# An antibody Fv against a DZANK-type domain

An arginine wedged between an isoleucine and a cysteine marked the loop at the centre of this site, on a DZANK-type domain-containing protein from Bacillales. The structures and binding effects described here were all computed, and none should be taken as an experimental result.

Target sequence: MADKDELQTCVRCKYVAVKEDKYCIRCGAPLKNRCTKEKSLMHKGCYKVNKADAKFCADCGTETTFNQLGLI

Starting Fv: VH: QVQLQQSGPELVKPGVSVKISCKASGYTSIFYVIYWVKQRPGQGLEWIGWIVVNAGVTKYNEKFKGKATLTADTSSSTASMQLSSLTSEDSAVYFCARQDIPGVWYWGQGTSVTVSS VL: DIVLTQSPASLAVSLGQRATISCRASESLILRGNIELNWYQQKPGQPPKLLIYRVSNLASGIPARFSGSGSRTDFTLTINPVEADDVATYYCQQLYYSSLTFGSGTKLEIK

The predicted pose of the binder on its target:
Amino acid sequence: MADKDELQTCVRCKYVAVKEDKYCIRCGAPLKNRCTKEKSLMHKGCYKVNKADAKFCADCGTETTFNQLGLI
Amino acid sequence: QVQLQQSGPELVKPGVSVKISCKASGYTSIFYVIYWVKQRPGQGLEWIGWIVVNAGVTKYNEKFKGKATLTADTSSSTASMQLSSLTSEDSAVYFCARQDIPGVWYWGQGTSVTVSS
Amino acid sequence: DIVLTQSPASLAVSLGQRATISCRASESLILRGNIELNWYQQKPGQPPKLLIYRVSNLASGIPARFSGSGSRTDFTLTINPVEADDVATYYCQQLYYSSLTFGSGTKLEIK
Repeated sequence: MADKDELQTCVRCKYVAVKEDKYCIRCGAPLKNRCTKEKSLMHKGCYKVNKADAKFCADCGTETTFNQLGLI
Repeated sequence: QVQLQQSGPELVKPGVSVKISCKASGYTSIFYVIYWVKQRPGQGLEWIGWIVVNAGVTKYNEKFKGKATLTADTSSSTASMQLSSLTSEDSAVYFCARQDIPGVWYWGQGTSVTVSS
Repeated sequence: DIVLTQSPASLAVSLGQRATISCRASESLILRGNIELNWYQQKPGQPPKLLIYRVSNLASGIPARFSGSGSRTDFTLTINPVEADDVATYYCQQLYYSSLTFGSGTKLEIK
């Protein structure tokens, strides 16, 4: 039986996916709630994985992927 | 109702490439996954790979790496599979399929590919 | 990858009798109490048709004479009573570990 650290649950459809998956293979939604701050000529990117219910990144305050896509 | 419409049958020579399309119509979400499945005459179902349409992320059955290439065009709601370096072993019916929620699967009508010398 | 082994490869059943088809997974399909094991019916020249999803749930429009059961590695599709329209090939299918796997298929015929 897989360890709880090896699983993640899709916030959209509740499919139980393995930890290495980046997208839900049932519904296509992203599985990681990353910070959306991208690298630019002016700034380094922030790609921190935040808690599933976080609307803003704990490190830099930028909108999270789940918030940006309306998943939360 | 979602429908998956596949491109028509292909009769091709060995060594050529073919591209099969799968167009989604009806009510659809921008988040979905298209699965591709092969079935040789009188044989079972074989998974080829899947593509997350909105992100272009793919995974292939190891057997089909180098044979199949999956792409998607969200503006036309079309997923495509290219089969390269065709041999007689590639003669089959190819299906696309999609699941939105548990218990709801949509299947294309199938595309027949015949490779003849 | 997970291998799904079906038995028997074919069976012949009299009308009105019970048909039982088995599917065995090479490893447990239980992840956090969830099992993504489905059953399909396929007739010649047609795409597969979903019968049962997540072990035992009847898909929309499928008659109640189809039922599914099982857990962990051993799963069963039951057709009771068998009717003439049930002549087809049946496949189990799983959707875990970033892959989709079909069983080898079981052909049902009427005796």

That arginine, Arg26, lay between the two antibody chains. VH covered the target's Arg12 and the stretch from Tyr23 to Pro30, while VL reached across to Leu7, Tyr15, Val16 and Val18. Numbering is sequential along each chain, and residues marked VH or VL belong to the antibody. Each mutant was compared with the parent, the best design up to that point.

## The CDR1 loops and VL position 95

The first mutant changed VL arginine 32 to serine and VL glutamate 36 to aspartate. The arginine had lain against the target's Leu7 and Val16 and hydrogen-bonded to Thr9, while the glutamate had touched Tyr15 and formed a salt bridge with Arg26. The pair was predicted to be deleterious. No reliable model of the complex emerged, though both shorter side chains may have had trouble reaching their partners.

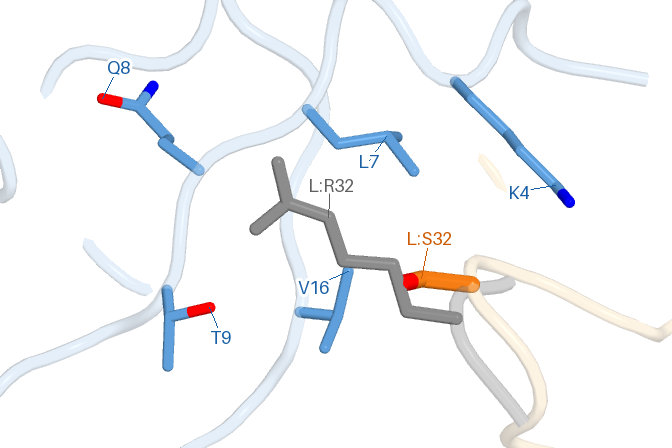
VL arginine 32 (gray, as for all old side chains) to serine (orange, as for all new ones), with target Leu7, Thr9 and Val16 in blue. The close-ups each come from a single predicted structure, whose polar contacts are dashed; some don't hold up in repeat predictions, and the text doesn't count them.

VH phenylalanine 31 to leucine replaced a ring that rested on the target's Arg12, Gly28, Ala29, Pro30 and Leu69. This was predicted to be beneficial, and the mutant became the parent. Leucine kept a backbone hydrogen bond to Arg12 and still touched Arg12, Gly28 and Ala29. The contacts alone did not explain the gain, but a smaller hydrophobic group may have fitted more easily against these loops.

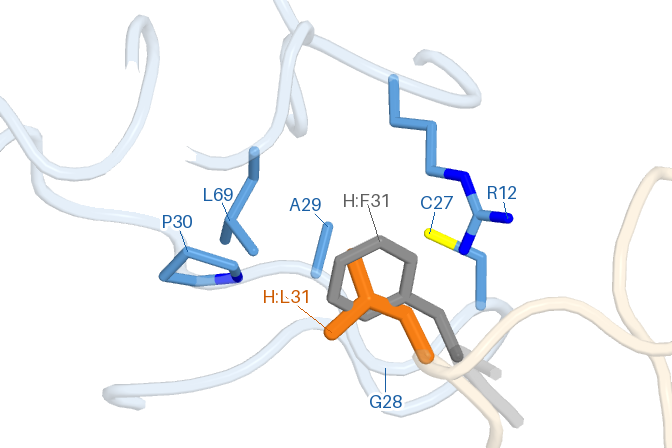
VH phenylalanine 31 to leucine, beside target Arg12, Gly28, Ala29, Pro30 and Leu69.

Next, VH leucine 31 to tryptophan was combined with VL leucine 95 to valine. The VL leucine, in CDR-L3, had touched the target's Tyr15 and Ile25 and made a backbone hydrogen bond to Tyr15. The prediction was strongly deleterious, and the Fv could not be placed with confidence. Either the large indole or valine's branching next to the backbone could have been responsible.

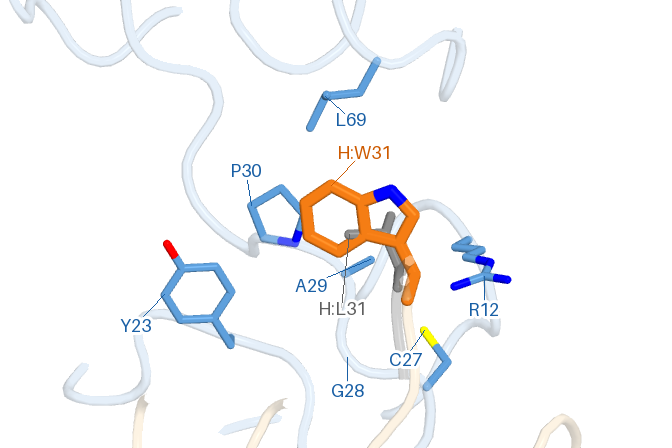
VH leucine 31 to tryptophan, near target Arg12, Tyr23, Gly28 and Ala29.

The same two contact points were then changed differently, VH leucine 31 to phenylalanine and VL leucine 95 to isoleucine. This too was predicted to be strongly deleterious, with no trustworthy pose. Restoring phenylalanine presumably surrendered the earlier gain, and the size of the drop suggested that isoleucine, β-branched like valine, added a cost of its own.

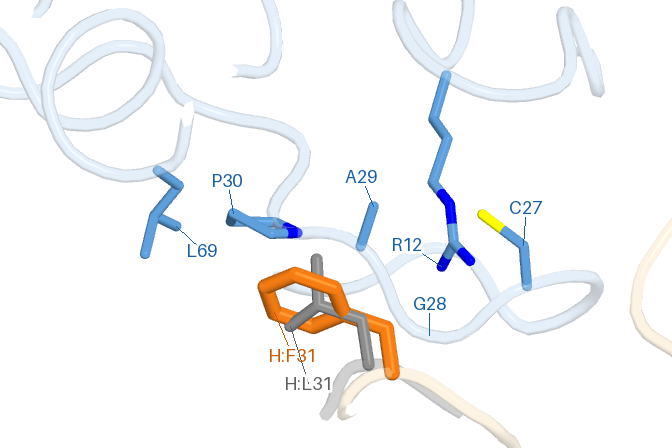
VH leucine 31 to phenylalanine, with target Arg12, Gly28, Ala29 and Pro30.

## The Tyr23 to Gly28 loop and the Leu7 strand

VH valine 33 to tyrosine enlarged a residue that sat against the target's Ile25. On its own, it was predicted to be strongly deleterious. The binding geometry became uncertain, plausibly because VH Tyr35 and VH Trp50 already flanked Ile25 and left little room for another ring.

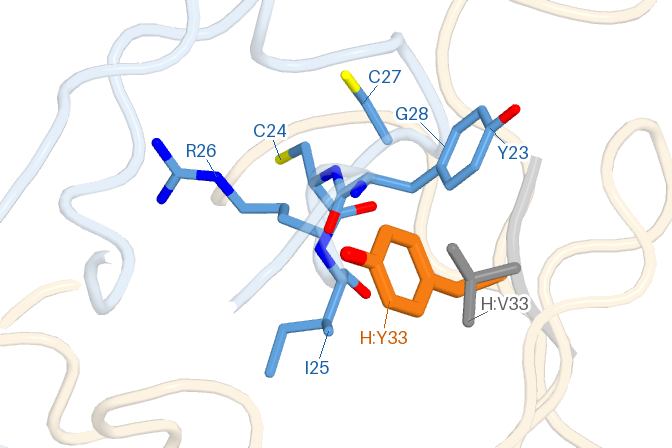
VH valine 33 to tyrosine, laid onto the parent's pose beside target Tyr23 through Gly28.

VH valine 52 to isoleucine came with VL arginine 32 to leucine. The valine had touched the target's Tyr23 and Gly28, and the arginine had lain on Leu7 and Val16 while hydrogen-bonding to the Leu7 backbone. Together they were predicted to be deleterious. Both replacements kept the packing, and leucine added a contact with target Lys4 as VL Tyr97 lost one. The missing hydrogen bond was a likely cause, although the VH change could not be excluded.

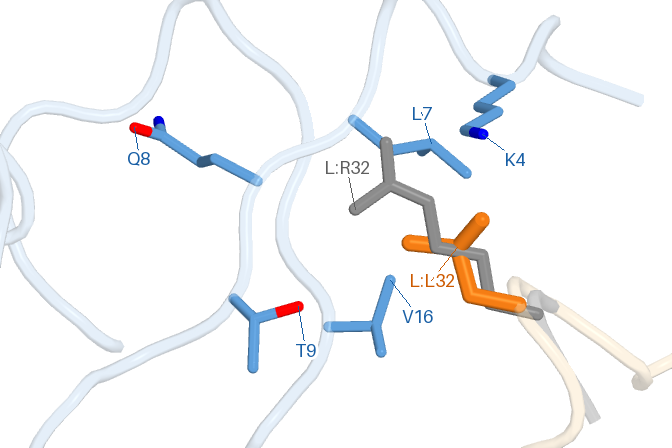
VL arginine 32 to leucine, near target Lys4, Leu7, Thr9 and Val16.

Another mutant paired VL arginine 32 to valine with VH tyrosine 32 to serine, at a residue bonded backbone to backbone with the target's Cys27. The predicted effect was deleterious. Serine preserved that bond, but valine reached only Leu7, and target Tyr15 lost both its hydrogen bond with VL Leu95 and its contact with VL Tyr96. The arginine may have helped seat VL as a whole, though it was never changed alone.

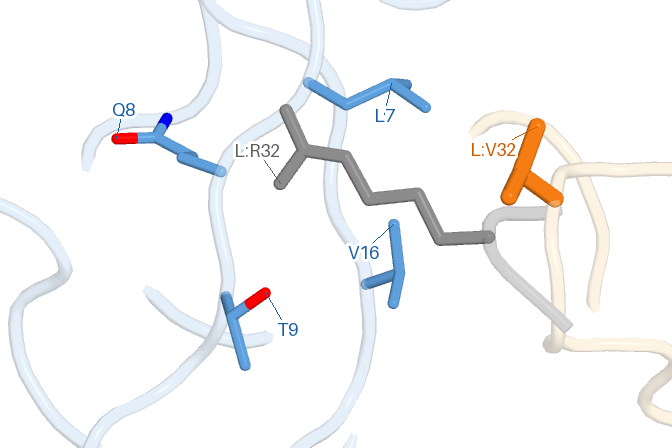
VL arginine 32 to valine, with target Leu7, Gln8, Thr9 and Val16.

## Around Tyr23 and Tyr15

VH asparagine 54 to histidine altered a CDR-H2 residue with no lasting target contact, and the accompanying VL tyrosine 96 to glutamine removed a ring that leaned on target Tyr15. The combination was predicted to be beneficial, and both mutations were carried forward. Histidine now lay against the target's Tyr23, whereas glutamine only grazed Tyr15. The new ring contact offered a reasonable explanation, but the two contributions could not be separated.

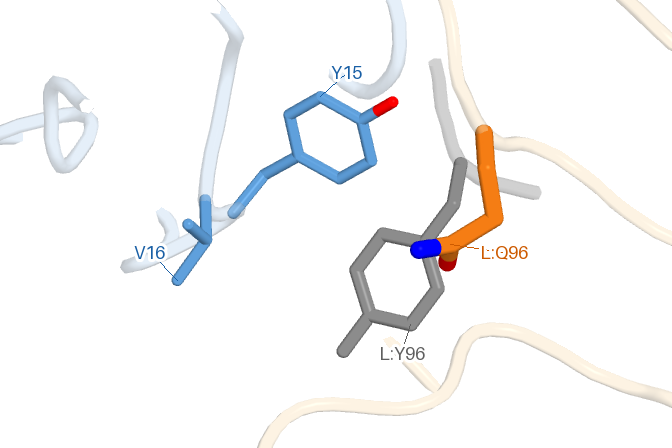
VL tyrosine 96 to glutamine, beside target Tyr15 and Val16.

VL leucine 95 to asparagine put a polar group where leucine had met the target's Ile25. It was predicted to be neutral and was not kept. The Ile25 contact went, the backbone hydrogen bond to Tyr15 stayed, and VH His54 gained a hydrogen bond to the backbone of target Gly28. Backbone geometry may have mattered more here than hydrophobicity, since neither leucine nor asparagine is β-branched.

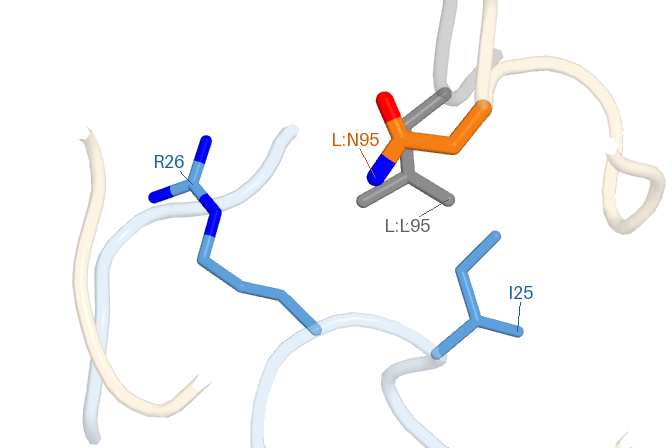
VL leucine 95 to asparagine, near target Ile25 and Arg26.

VL tyrosine 97 to arginine, at a position touching the target's Met1, was also neutral in the prediction, leaving the parent unchanged. Arginine merely brushed target Tyr15 and Val18. A contact with a probably mobile chain end may have been worth little.

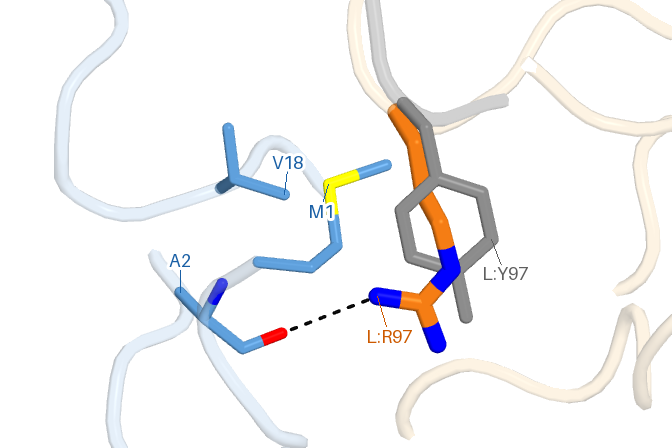
VL tyrosine 97 to arginine, with target Met1, Ala2 and Val18.

VL glutamate 36 to aspartate was then made alone, shortening the residue that touched target Tyr15 and paired with Arg26. Losing that one methylene was predicted to be deleterious. The salt bridge survived but the Tyr15 contact did not, which suggested that length mattered even with the charge preserved.

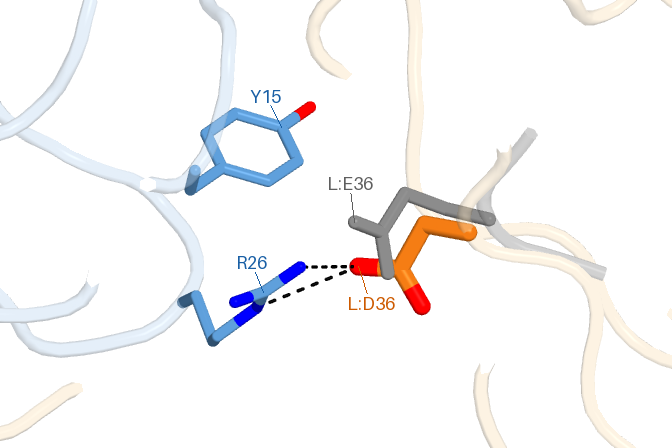
VL glutamate 36 to aspartate, beside target Tyr15 and Arg26.

## The rim of the interface

VL leucine 31 to tyrosine and VL serine 98 to glycine changed residues that had, respectively, touched the target's Leu7 and hydrogen-bonded to its Asp21. A strongly deleterious effect was predicted. Tyrosine lay on Val16 and Val18 instead of Leu7, and glycine, lacking a hydroxyl, lost the Asp21 bond and only skimmed Tyr15 and Ile25. Either loss could have contributed.

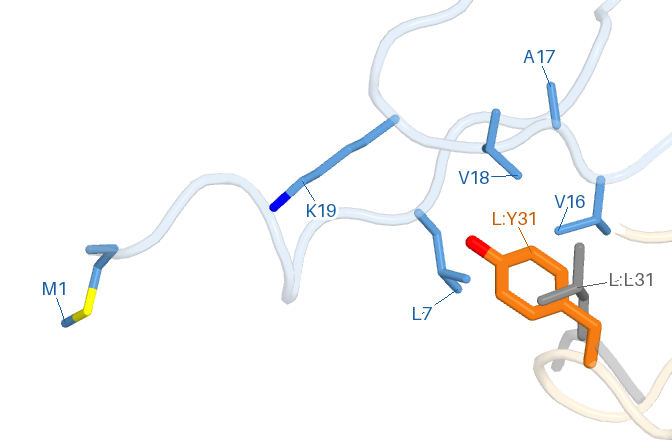
VL leucine 31 to tyrosine, near target Leu7, Val16 and Val18.

VL leucine 31 to phenylalanine revisited the Leu7 contact, alongside VL isoleucine 30 to methionine at a position with no stable target partner. This mutant was predicted to be deleterious. Methionine found no partner either, and the ring again left Leu7 for Val16 and Val18. An aromatic side chain therefore seemed a poor substitute for leucine, although neither mutant isolated it.

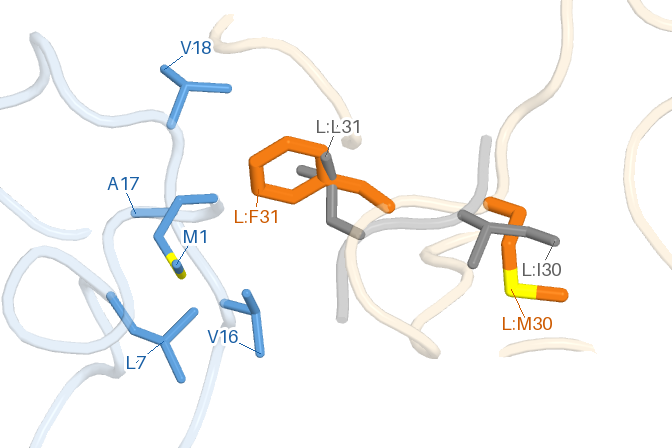
VL leucine 31 to phenylalanine and VL isoleucine 30 to methionine, with target Leu7, Val16 and Val18.

On the VH side, serine 29 to aspartate was combined with tyrosine 32 to glutamate. The serine had only a glancing contact with target Arg12 in this parent, and the tyrosine held the backbone bond to Cys27. The two acids were predicted to be deleterious. Aspartate formed a salt bridge with Arg12, but the Cys27 bond disappeared, and the new ion pair probably could not repay that loss.

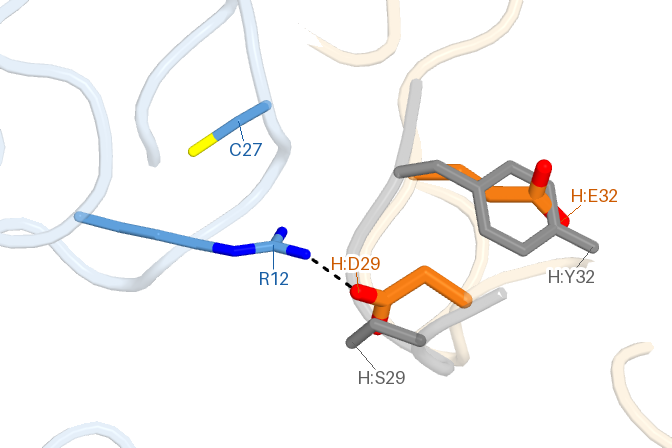
VH serine 29 to aspartate and VH tyrosine 32 to glutamate, beside target Arg12 and Cys27.

VL serine 99 to tyrosine enlarged a residue that scarcely reached the target's Ile25. The change was predicted to be neutral, so the parent stood. Tyrosine made no more of that contact, suggesting that its ring lay outside the interface.

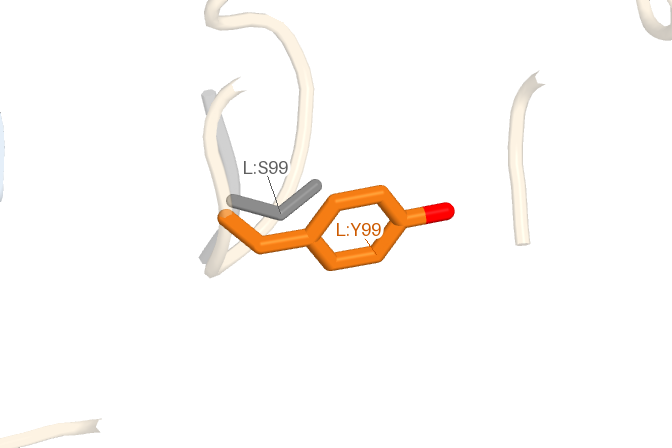
VL serine 99 to tyrosine, with no target residue near enough to be drawn.

## CDR-H3, Ile25 and Arg26

VH proline 102 to aspartate replaced a CDR-H3 residue that rested against target Arg26. It was predicted to be beneficial and gave a new parent. Aspartate itself hardly touched the arginine. Instead, neighbouring VH Ile101 gained a backbone hydrogen bond to Arg26 and a contact with target Cys13, and VL Leu31 reached target Val16. Removing proline may have let the loop settle, perhaps helped by a negative charge near the arginine.

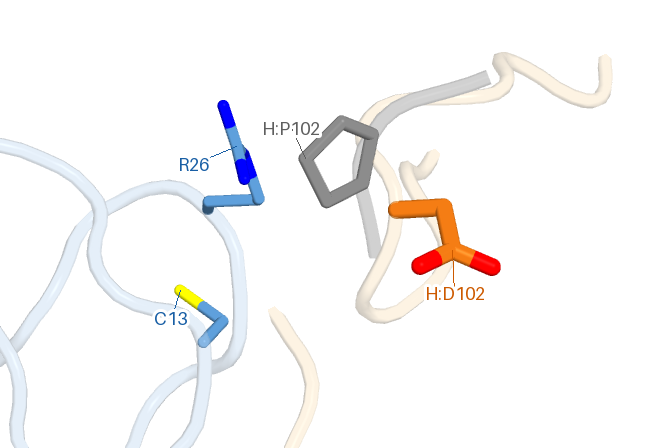
VH proline 102 to aspartate, near target Cys13 and Arg26.

VH tyrosine 35 to aspartate was made with VH aspartate 102 to isoleucine. The tyrosine had hydrogen-bonded to the backbone of target Ile25, and the aspartate had sat at the fringe of Arg26. The prediction was deleterious. VH Asp35 made no steady contact, VH Ile102 remained marginal, and packing against the target's Val16, Ile25 and Ala29 was lost elsewhere. The tyrosine's bond may have steadied the wider interface, though the other mutation could also have mattered.

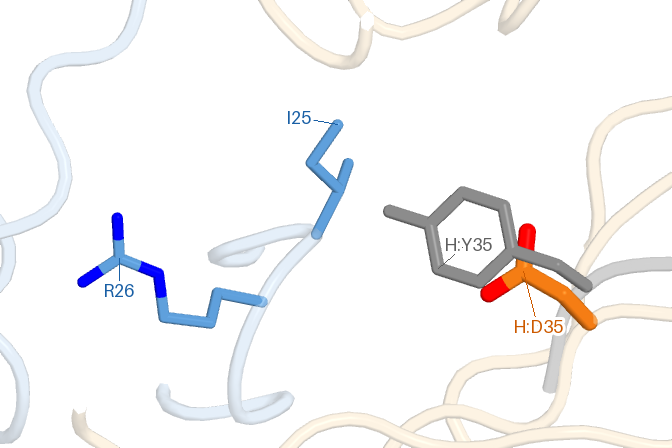
VH tyrosine 35 to aspartate, beside target Ile25 and Arg26.

## The whole interface

The best design carried VH phenylalanine 31 to leucine, VH asparagine 54 to histidine, VH proline 102 to aspartate and VL tyrosine 96 to glutamine. Together these were predicted to be strongly beneficial relative to the start, with moderate confidence in the modelled interface.

Final Fv: VH: QVQLQQSGPELVKPGVSVKISCKASGYTSILYVIYWVKQRPGQGLEWIGWIVVHAGVTKYNEKFKGKATLTADTSSSTASMQLSSLTSEDSAVYFCARQDIDGVWYWGQGTSVTVSS VL: DIVLTQSPASLAVSLGQRATISCRASESLILRGNIELNWYQQKPGQPPKLLIYRVSNLASGIPARFSGSGSRTDFTLTINPVEADDVATYYCQQLQYSSLTFGSGTKLEIK

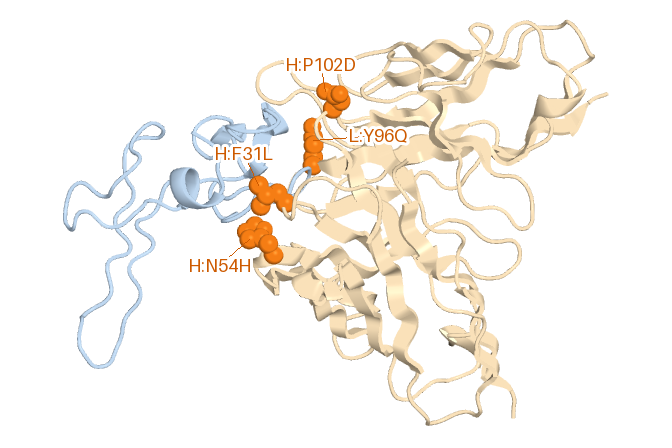
The final complex, with the target pale blue, the Fv pale orange and side chains that differ from the start as orange spheres.

The predictions favored a binder that held the target's Ile25 to Cys27 segment through hydrogen bonds from the VH Tyr35 side chain and the backbones of VH Tyr32 and VH Ile101. Around these they favored modest aliphatic residues, leucine at VH 31 and valine at VH 33, with aspartate rather than proline at VH 102 and possibly histidine at VH 54 against target Tyr23. In VL, Glu36 had the length to meet both Tyr15 and Arg26 of the target. Paired mutations gave weaker support for keeping VL Leu31 and VL Arg32 on the Leu7 strand and VL Ser98 on Asp21.

The models disfavored aromatic rings at VH 31 and VH 33 and, less certainly, a ring at VL 31, β-branching at VL 95 and a salt bridge gained at the expense of a backbone hydrogen bond. The substitutions tried at VL 97 and VL 99 made little predicted difference.